# Reshaping a minibinder against a Solimonas host attachment protein

The binder covered a patch of helix, strand and loop on a host attachment protein from Solimonas, a surface mixing charged side chains, small hydrophobic ones and exposed backbone. Every structure and binding outcome here was computed, and none was measured.

Target sequence, possibly a single domain: MTYPRNTGPVPQKPFTVWVVVADAARARILEAHHHDGELREIGDRINAEARLQPHEAQADRAGQVMQGSHGGAHAFEPRQSYEEHVATAFARQLGHELCEARQKGAVQRLYLLADPAFLGHLRAELDAPTQALVVEERATDLVRRPLQDIRKSLPERL

Starting minibinder, 65 residues: DDVLNDDVIQEFISDAKNLLNTIESIRASGDGKQKRYLFRRLIGNAGRFREALEETLEEMEEEAQ

Co-folded model of the target and the binder:
Amino acid sequence: MTYPRNTGPVPQKPFTVWVVVADAARARILEAHHHDGELREIGDRINAEARLQPHEAQADRAGQVMQGSHGGAHAFEPRQSYEEHVATAFARQLGHELCEARQKGAVQRLYLLADPAFLGHLRAELDAPTQALVVEERATDLVRRPLQDIRKSLPERL
Amino acid sequence: DDVLNDDVIQEFISDAKNLLNTIESIRASGDGKQKRYLFRRLIGNAGRFREALEETLEEMEEEAQ
Repeated sequence: MTYPRNTGPVPQKPFTVWVVVADAARARILEAHHHDGELREIGDRINAEARLQPHEAQADRAGQVMQGSHGGAHAFEPRQSYEEHVATAFARQLGHELCEARQKGAVQRLYLLADPAFLGHLRAELDAPTQALVVEERATDLVRRPLQDIRKSLPERL
Repeated sequence: DDVLNDDVIQEFISDAKNLLNTIESIRASGDGKQKRYLFRRLIGNAGRFREALEETLEEMEEEAQ
């Protein structure tokens, strides 16, 4: 229901908005059920590998990543390549969750709020039907902000 | 009051601005994947806008009865 002008006892179409607020280390999923609705946090995803120190994370990942490969080029990749891999894997997990939610009919509208790099990763992981649910993107990292600030950054009517 | 009041008109204007901004972003994009993504978004938002207009017209027609 896009515009709740006649809200009598007539049966209503499902209306669920998700606001995804994310960066490479964390993703928060906020939900509203009305255009003017308050946001309620329904999910908080932590990317544990984004929090590891580079030397510790690199040792674990290098061992696992190279287990089936003997390519010399992979041995030359910098720490930035590892961080990109970790972010991409996290974006894939989040994207899969959004696509499943769309398939189950659990969400009808999406707002994506993420830093520019992660936003790019996340877009790449959405299938076409889920991309069509995206009303608006904001290329800004609001992960650490309280719900009130996040709500103010969004259109008055979702 | 009137079904087509100023608040409703402002919502349509806001929706139209969102569509226009998306079209401009498509034009500015040099990346084919990004263009397809933005176009999918545009189609979705255009469909929701059309639905809102149809619902408003239905309400106007019901009041005329």

The binder's second helix lay across the target's Arg123 to Glu137 stretch, while its first helix reached target Arg157. Substitutions were made in the binder, and each design was compared with the baseline, the best design up to that point.

## Design 1

In a word, the prediction for tyrosine 37 to lysine with glycine 44 to tyrosine was worse. On the second helix, Tyr37 had rested against target Arg123, Gln131 and Glu137, hydrogen bonding to the glutamate, while Gly44 had grazed target Ala132. The variant could not be placed reliably. Losing one ring or crowding in another could each have been responsible.

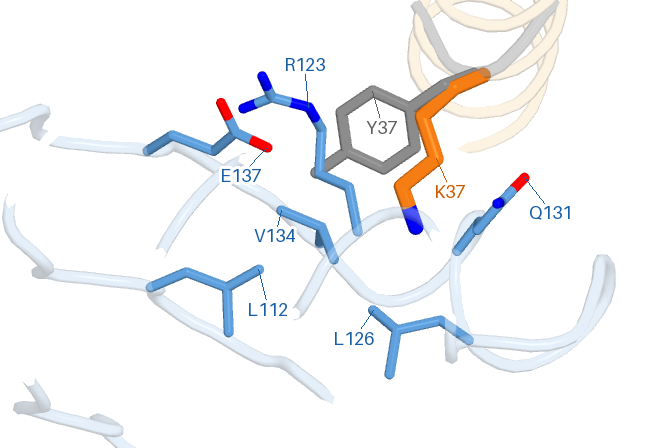
Tyrosine 37 to lysine, overlaid on the earlier pose near target Arg123, Gln131 and Glu137, with the old side chain gray, the new one orange and target residues blue. In every panel, a dashed line is a polar contact in that particular model; the discussion ignores those that don't recur across predictions.

## Design 2

The next variant paired tyrosine 37 to phenylalanine with threonine 56 to isoleucine, and the computed verdict was destabilizing for binding. Each substitution removed a hydroxyl: Tyr37 had hydrogen bonded to target Glu137, and Thr56, farther along the helix, to target Arg5. No dependable pose emerged, and the two losses could not be separated.

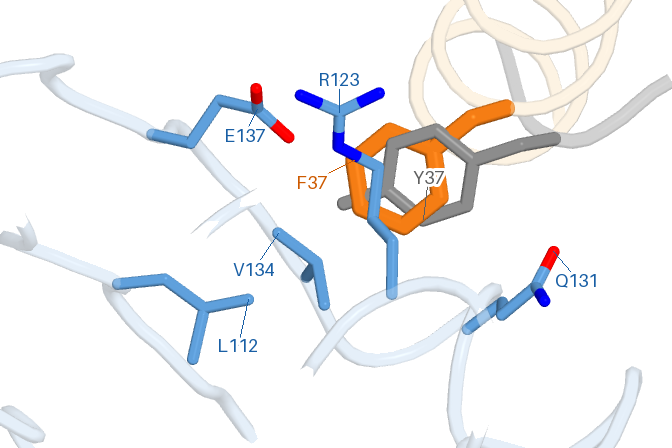
Tyrosine 37 to phenylalanine beside target Arg123, Gln131 and Glu137.

## Design 3

Tyrosine 37 to asparagine was tried alone, and predicted binding dropped. The binder's position became uncertain. Asparagine can hydrogen bond, but it was probably too short to reach target Glu137 and too small to replace the ring against target Arg123 and Gln131.

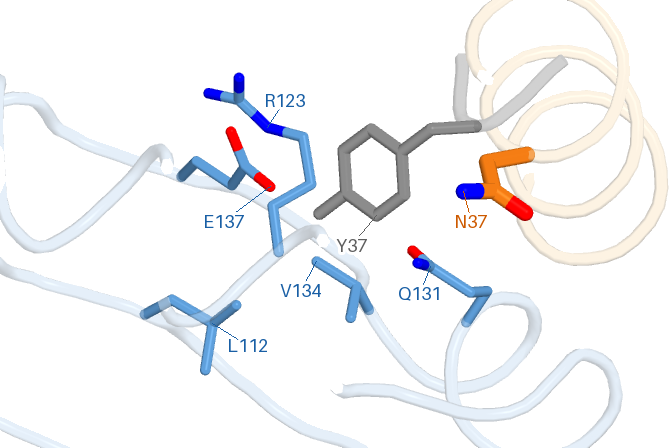
Tyrosine 37 to asparagine among target Arg123, Gln131 and Glu137.

## Design 4

For glutamate 59 to histidine, the modelled verdict was neutral. Glu59, late in the second helix, had made no lasting contact. Histidine only brushed target Val10, apparently too lightly to matter, although the pose shifted. The substitution was not kept.

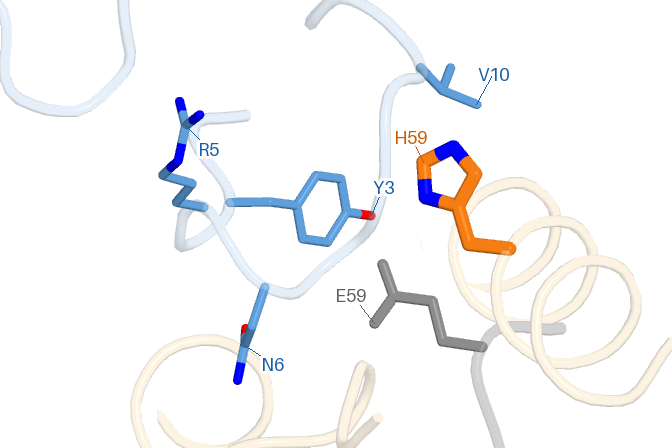
Glutamate 59 to histidine near target Arg5 and Val10.

## Design 5

The short version for arginine 48 to methionine was likely no change in binding. On the second helix, Arg48 had hydrogen bonded to the backbone of target Ala132 and leaned on target Arg109 despite their like charges. Methionine lost the bond but lay against target Arg109, Leu133 and Val135, while binder Asn45 switched its backbone hydrogen bond from target Val135 to Val134. Hydrophobic contact and relief of repulsion may have offset the loss. The baseline kept arginine.

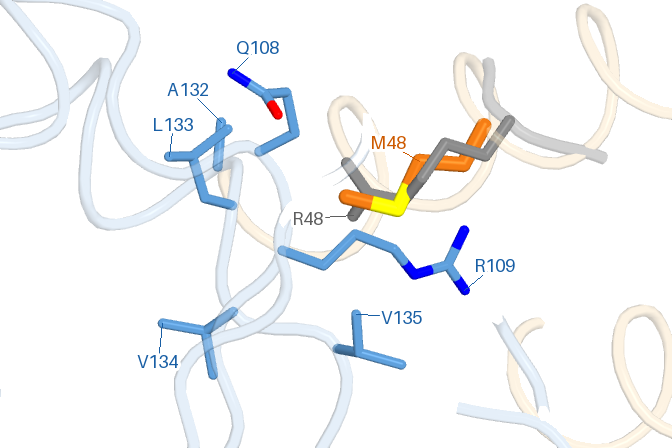
Arginine 48 to methionine beside target Arg109, Ala132, Leu133 and Val135.

## Design 6

Phenylalanine 12 to histidine with arginine 40 to glutamate could be summed up as worse for predicted binding. Phe12, in the first helix, had only skimmed target Arg5, and Arg40, in the second, had lain against target Ala128 and Gln131. With no trustworthy pose, neither the more polar ring nor the reversed charge could be singled out.

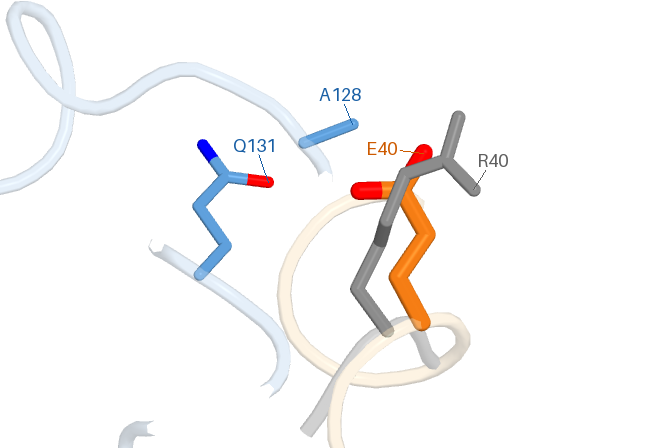
Arginine 40 to glutamate, overlaid on the earlier pose by target Ala128 and Gln131.

## Design 7

This variant combined glutamate 55 to aspartate with glutamate 63 to proline, and the computed verdict was stabilizing for binding. Neither glutamate had held a persistent contact. Asp55, on the second helix, came just within reach of target Arg5, while Pro63 in the tail stayed clear of the target. These contacts did little to explain the gain. Both substitutions entered the baseline.

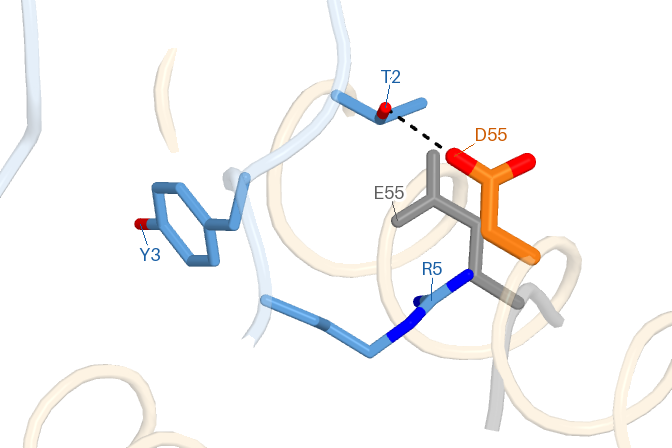
Glutamate 55 to aspartate near target Thr2, Tyr3 and Arg5.

## Design 8

Glutamine 34 to glutamate was tried with arginine 41 to glutamate, and modelled binding fell sharply. On the second helix, Gln34 had rested on target Arg123, and Arg41 had contacted target Val134 and formed a salt bridge with target Glu137. The variant found no convincing pose. Replacing that bridge with like charges was a plausible cause, though it was not tested alone.

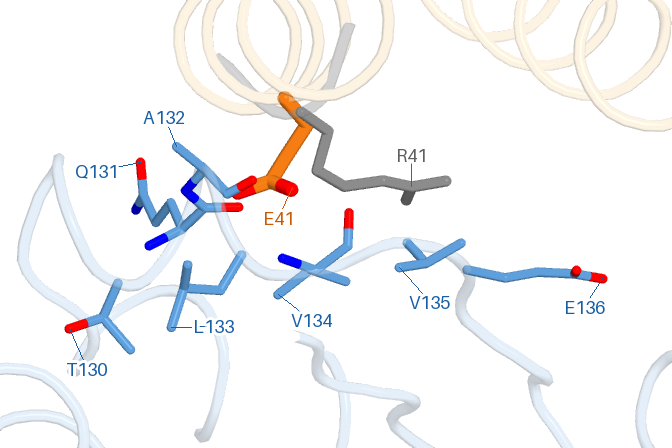
Arginine 41 to glutamate, overlaid on the earlier pose near target Val134, Val135 and Glu136.

## Design 9

Looking at glutamate 51 to valine with aspartate 55 to asparagine, the predicted verdict was strongly unfavorable. In this baseline, Glu51 on the second helix had no regular partner and Asp55 only grazed target Arg5, so the contacts did not account for the loss of a reliable pose. Removing two negative charges near target Arg5 and Lys13 may have contributed, as may valine's low helix propensity.

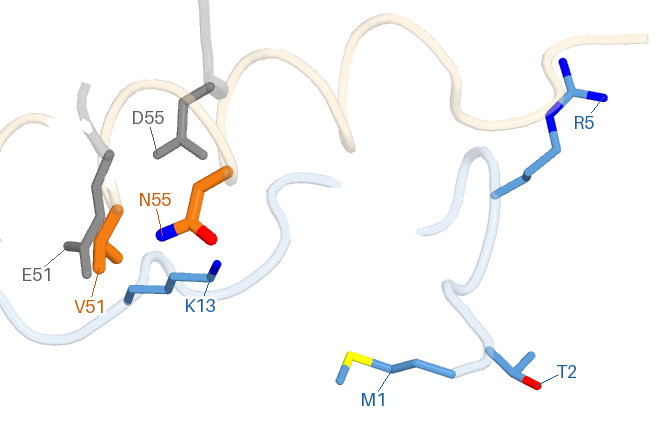
Glutamate 51 to valine and aspartate 55 to asparagine, with target Arg5 and Lys13.

## Design 10

In short, arginine 40 to asparagine meant likely much better binding. In this baseline Arg40 had contacted target Ala128 and Gln131, hydrogen bonding to the latter. Asparagine kept the Ala128 contact and the hydrogen bond, so no new interaction explained the gain. A compact, uncharged side chain may simply have sat more easily against this target helix. Asn40 was carried forward.

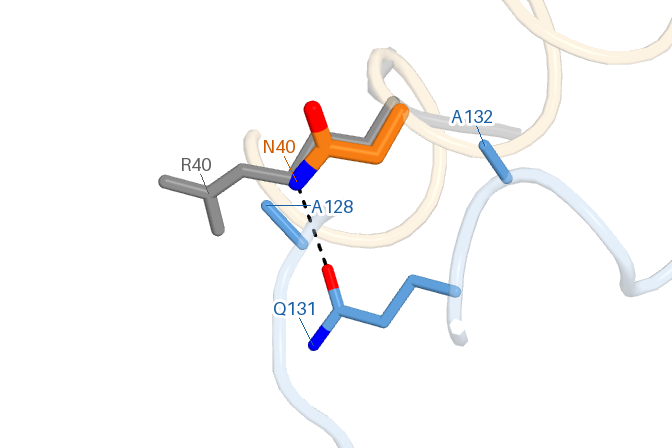
Arginine 40 to asparagine facing target Ala128, Gln131 and Ala132.

## Design 11

Summed up, tyrosine 37 to phenylalanine with glutamine 65 to lysine was predicted to be far worse. No credible pose remained. Gln65, the binder's last residue, had not engaged the target, so suspicion fell on the lost hydrogen bond between Tyr37 and target Glu137. That agreed with design 2, although phenylalanine was never tested alone.

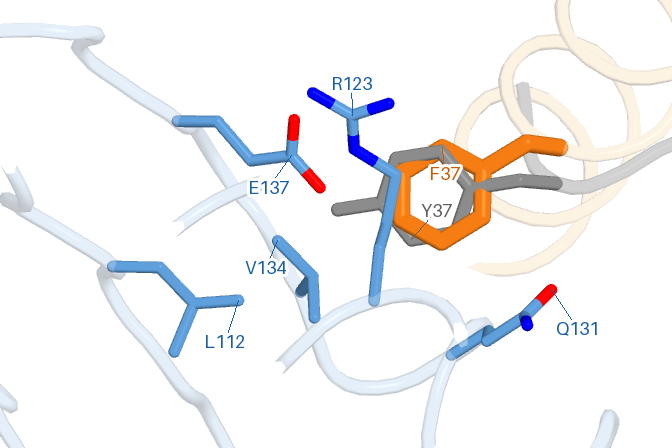
Tyrosine 37 to phenylalanine with target Arg123, Gln131 and Glu137.

## Design 12

The change was glutamate 11 to alanine with asparagine 18 to leucine, and the modelled verdict was stabilizing for binding. Both sat on the first helix. Ala11 still touched target Arg157 but gave up the glutamate's salt bridge. Leu18 traded a hydrogen bond to the backbone of target Val135 for contact with target Glu136. Alanine and leucine both favor helices, and exposed polar bonds often contribute little, which might explain the gain. Neither could be credited alone, and both joined the baseline.

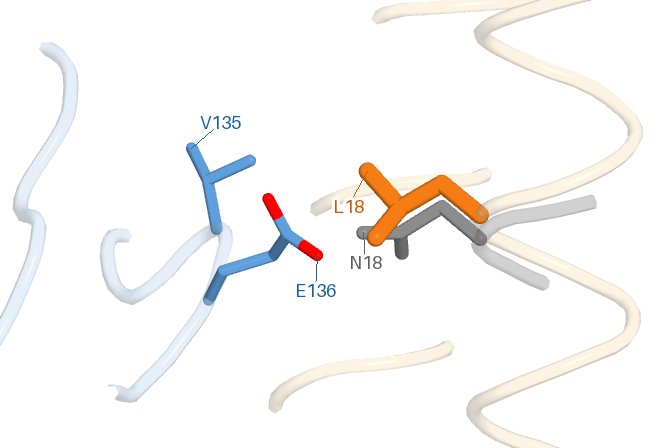
Asparagine 18 to leucine beside target Val135 and Glu136.

## Design 13

Leucine 18 to methionine was tried next, and computed binding dropped. Methionine lay against target Val135 instead of Glu136, and binder Ala11 lost touch with target Arg157. The longer, more flexible side chain seemed to seat the first helix less well, so leucine stayed.

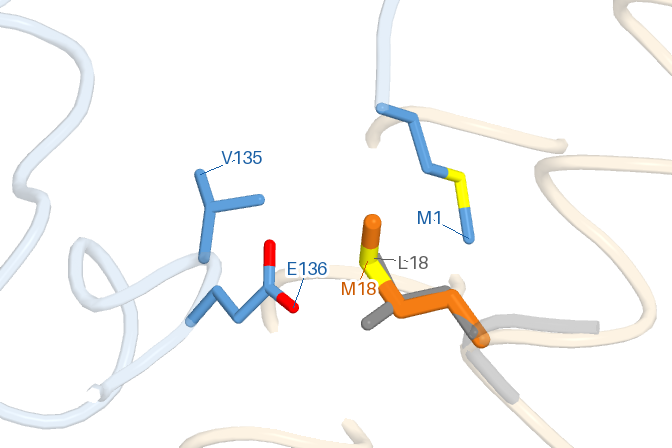
Leucine 18 to methionine near target Val135 and Glu136.

## Design 14

For alanine 11 to leucine with arginine 48 to asparagine, the predicted verdict was very unfavorable. Ala11 had sat against target Arg157, while Arg48 had stretched along target Arg109 and Leu133 and hydrogen bonded to the Ala132 backbone. The variant had no well-defined pose. Leucine may have been too bulky, asparagine too short, or both.

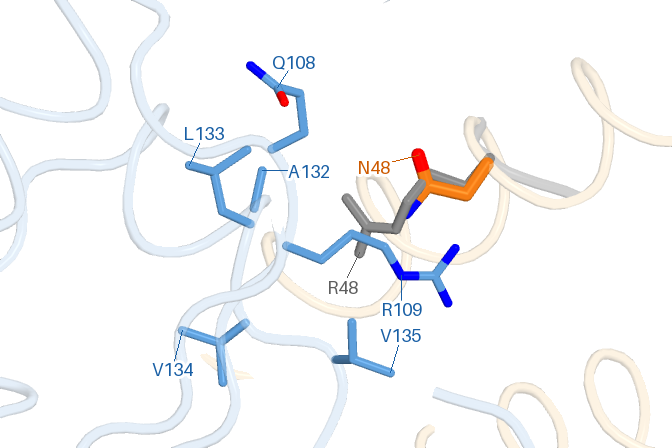
Arginine 48 to asparagine, overlaid on the earlier pose near target Arg109, Ala132 and Leu133.

## Design 15

The short account of arginine 48 to leucine was likely much worse binding. The binder could no longer be positioned with confidence. Leucine removed the repulsion with target Arg109 but could not hydrogen bond to target Ala132. Methionine had been tolerated on an earlier baseline, which suggested that a long, unbranched chain mattered more than hydrophobicity alone.

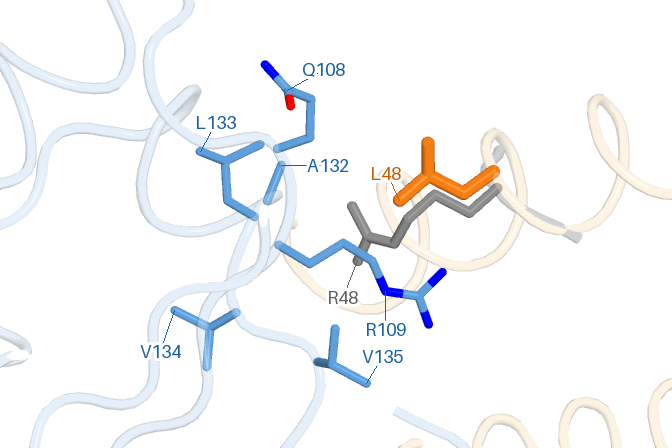
Arginine 48 to leucine, overlaid on the earlier pose by target Arg109, Ala132 and Leu133.

## Design 16

Put briefly, the prediction for arginine 48 to alanine was far worse. Again no reliable pose formed. A methyl group could hardly span target Arg109 and Leu133 or replace the hydrogen bond to target Ala132, which supported the inference that this position needed reach.

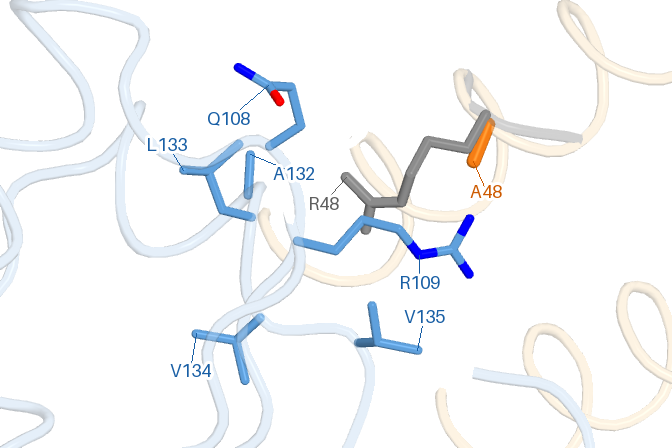
Arginine 48 to alanine, overlaid on the earlier pose beside target Arg109, Ala132 and Leu133.

## Design 17

This variant carried asparagine 40 to isoleucine with glutamate 51 to asparagine, and the computed verdict was neutral. Isoleucine lost the hydrogen bond to target Gln131 but nestled against target Ala128, Gln131 and Ala132. Asn51 gave up the salt bridge that Glu51 made with target Lys13 in this baseline, and binder Gln34 lost contact with target Arg123. Added hydrophobic contact may have balanced these losses. Neither substitution was kept.

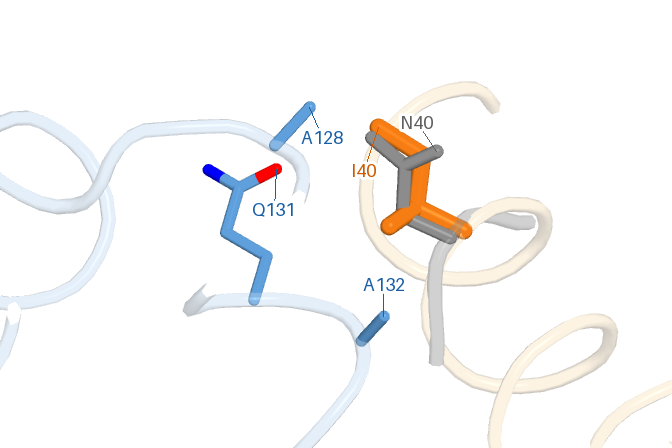
Asparagine 40 to isoleucine against target Ala128, Gln131 and Ala132.

## The best design

Design 12 was the best overall, with a confidently modelled interface and far better predicted binding than the start. It carried glutamate 11 to alanine, asparagine 18 to leucine, arginine 40 to asparagine, glutamate 55 to aspartate and glutamate 63 to proline.

Final sequence: DDVLNDDVIQAFISDAKLLLNTIESIRASGDGKQKRYLFNRLIGNAGRFREALEDTLEEMEEPAQ

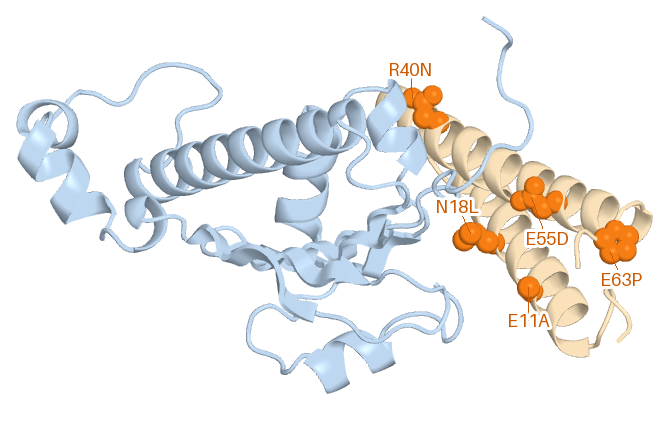
The final complex, with the target pale blue, the binder pale orange and side chains that differ from the start as orange spheres.

## What the predictions favored against this target

The binder's second helix carried most of the interface. The predictions favored tyrosine at 37, with its ring against target Arg123 and Gln131 and its hydroxyl bonded to Glu137. Position 48 suited a long side chain beside target Arg109 and Leu133: arginine, or methionine on the starting design. Position 40 did best with compact, uncharged asparagine facing target Ala128 and Gln131, though isoleucine was tolerated in a pair. Binder Arg41 and Asn45 hydrogen bonded to the backbone of target Val135, and binder Gln34 rested on target Arg123.

Around this core, the predictions favored binder Ala11 and Leu18 together, against target Arg157 and Glu136 respectively. Binder Glu51 and Asp55 formed salt bridges with target Lys13, although the one from Glu51 appeared dispensable.

The predictions argued against replacing Tyr37, shortening position 48 to leucine or alanine, placing methionine at 18, making 34 and 41 acidic together, and removing the negative charges at 51 and 55 at once.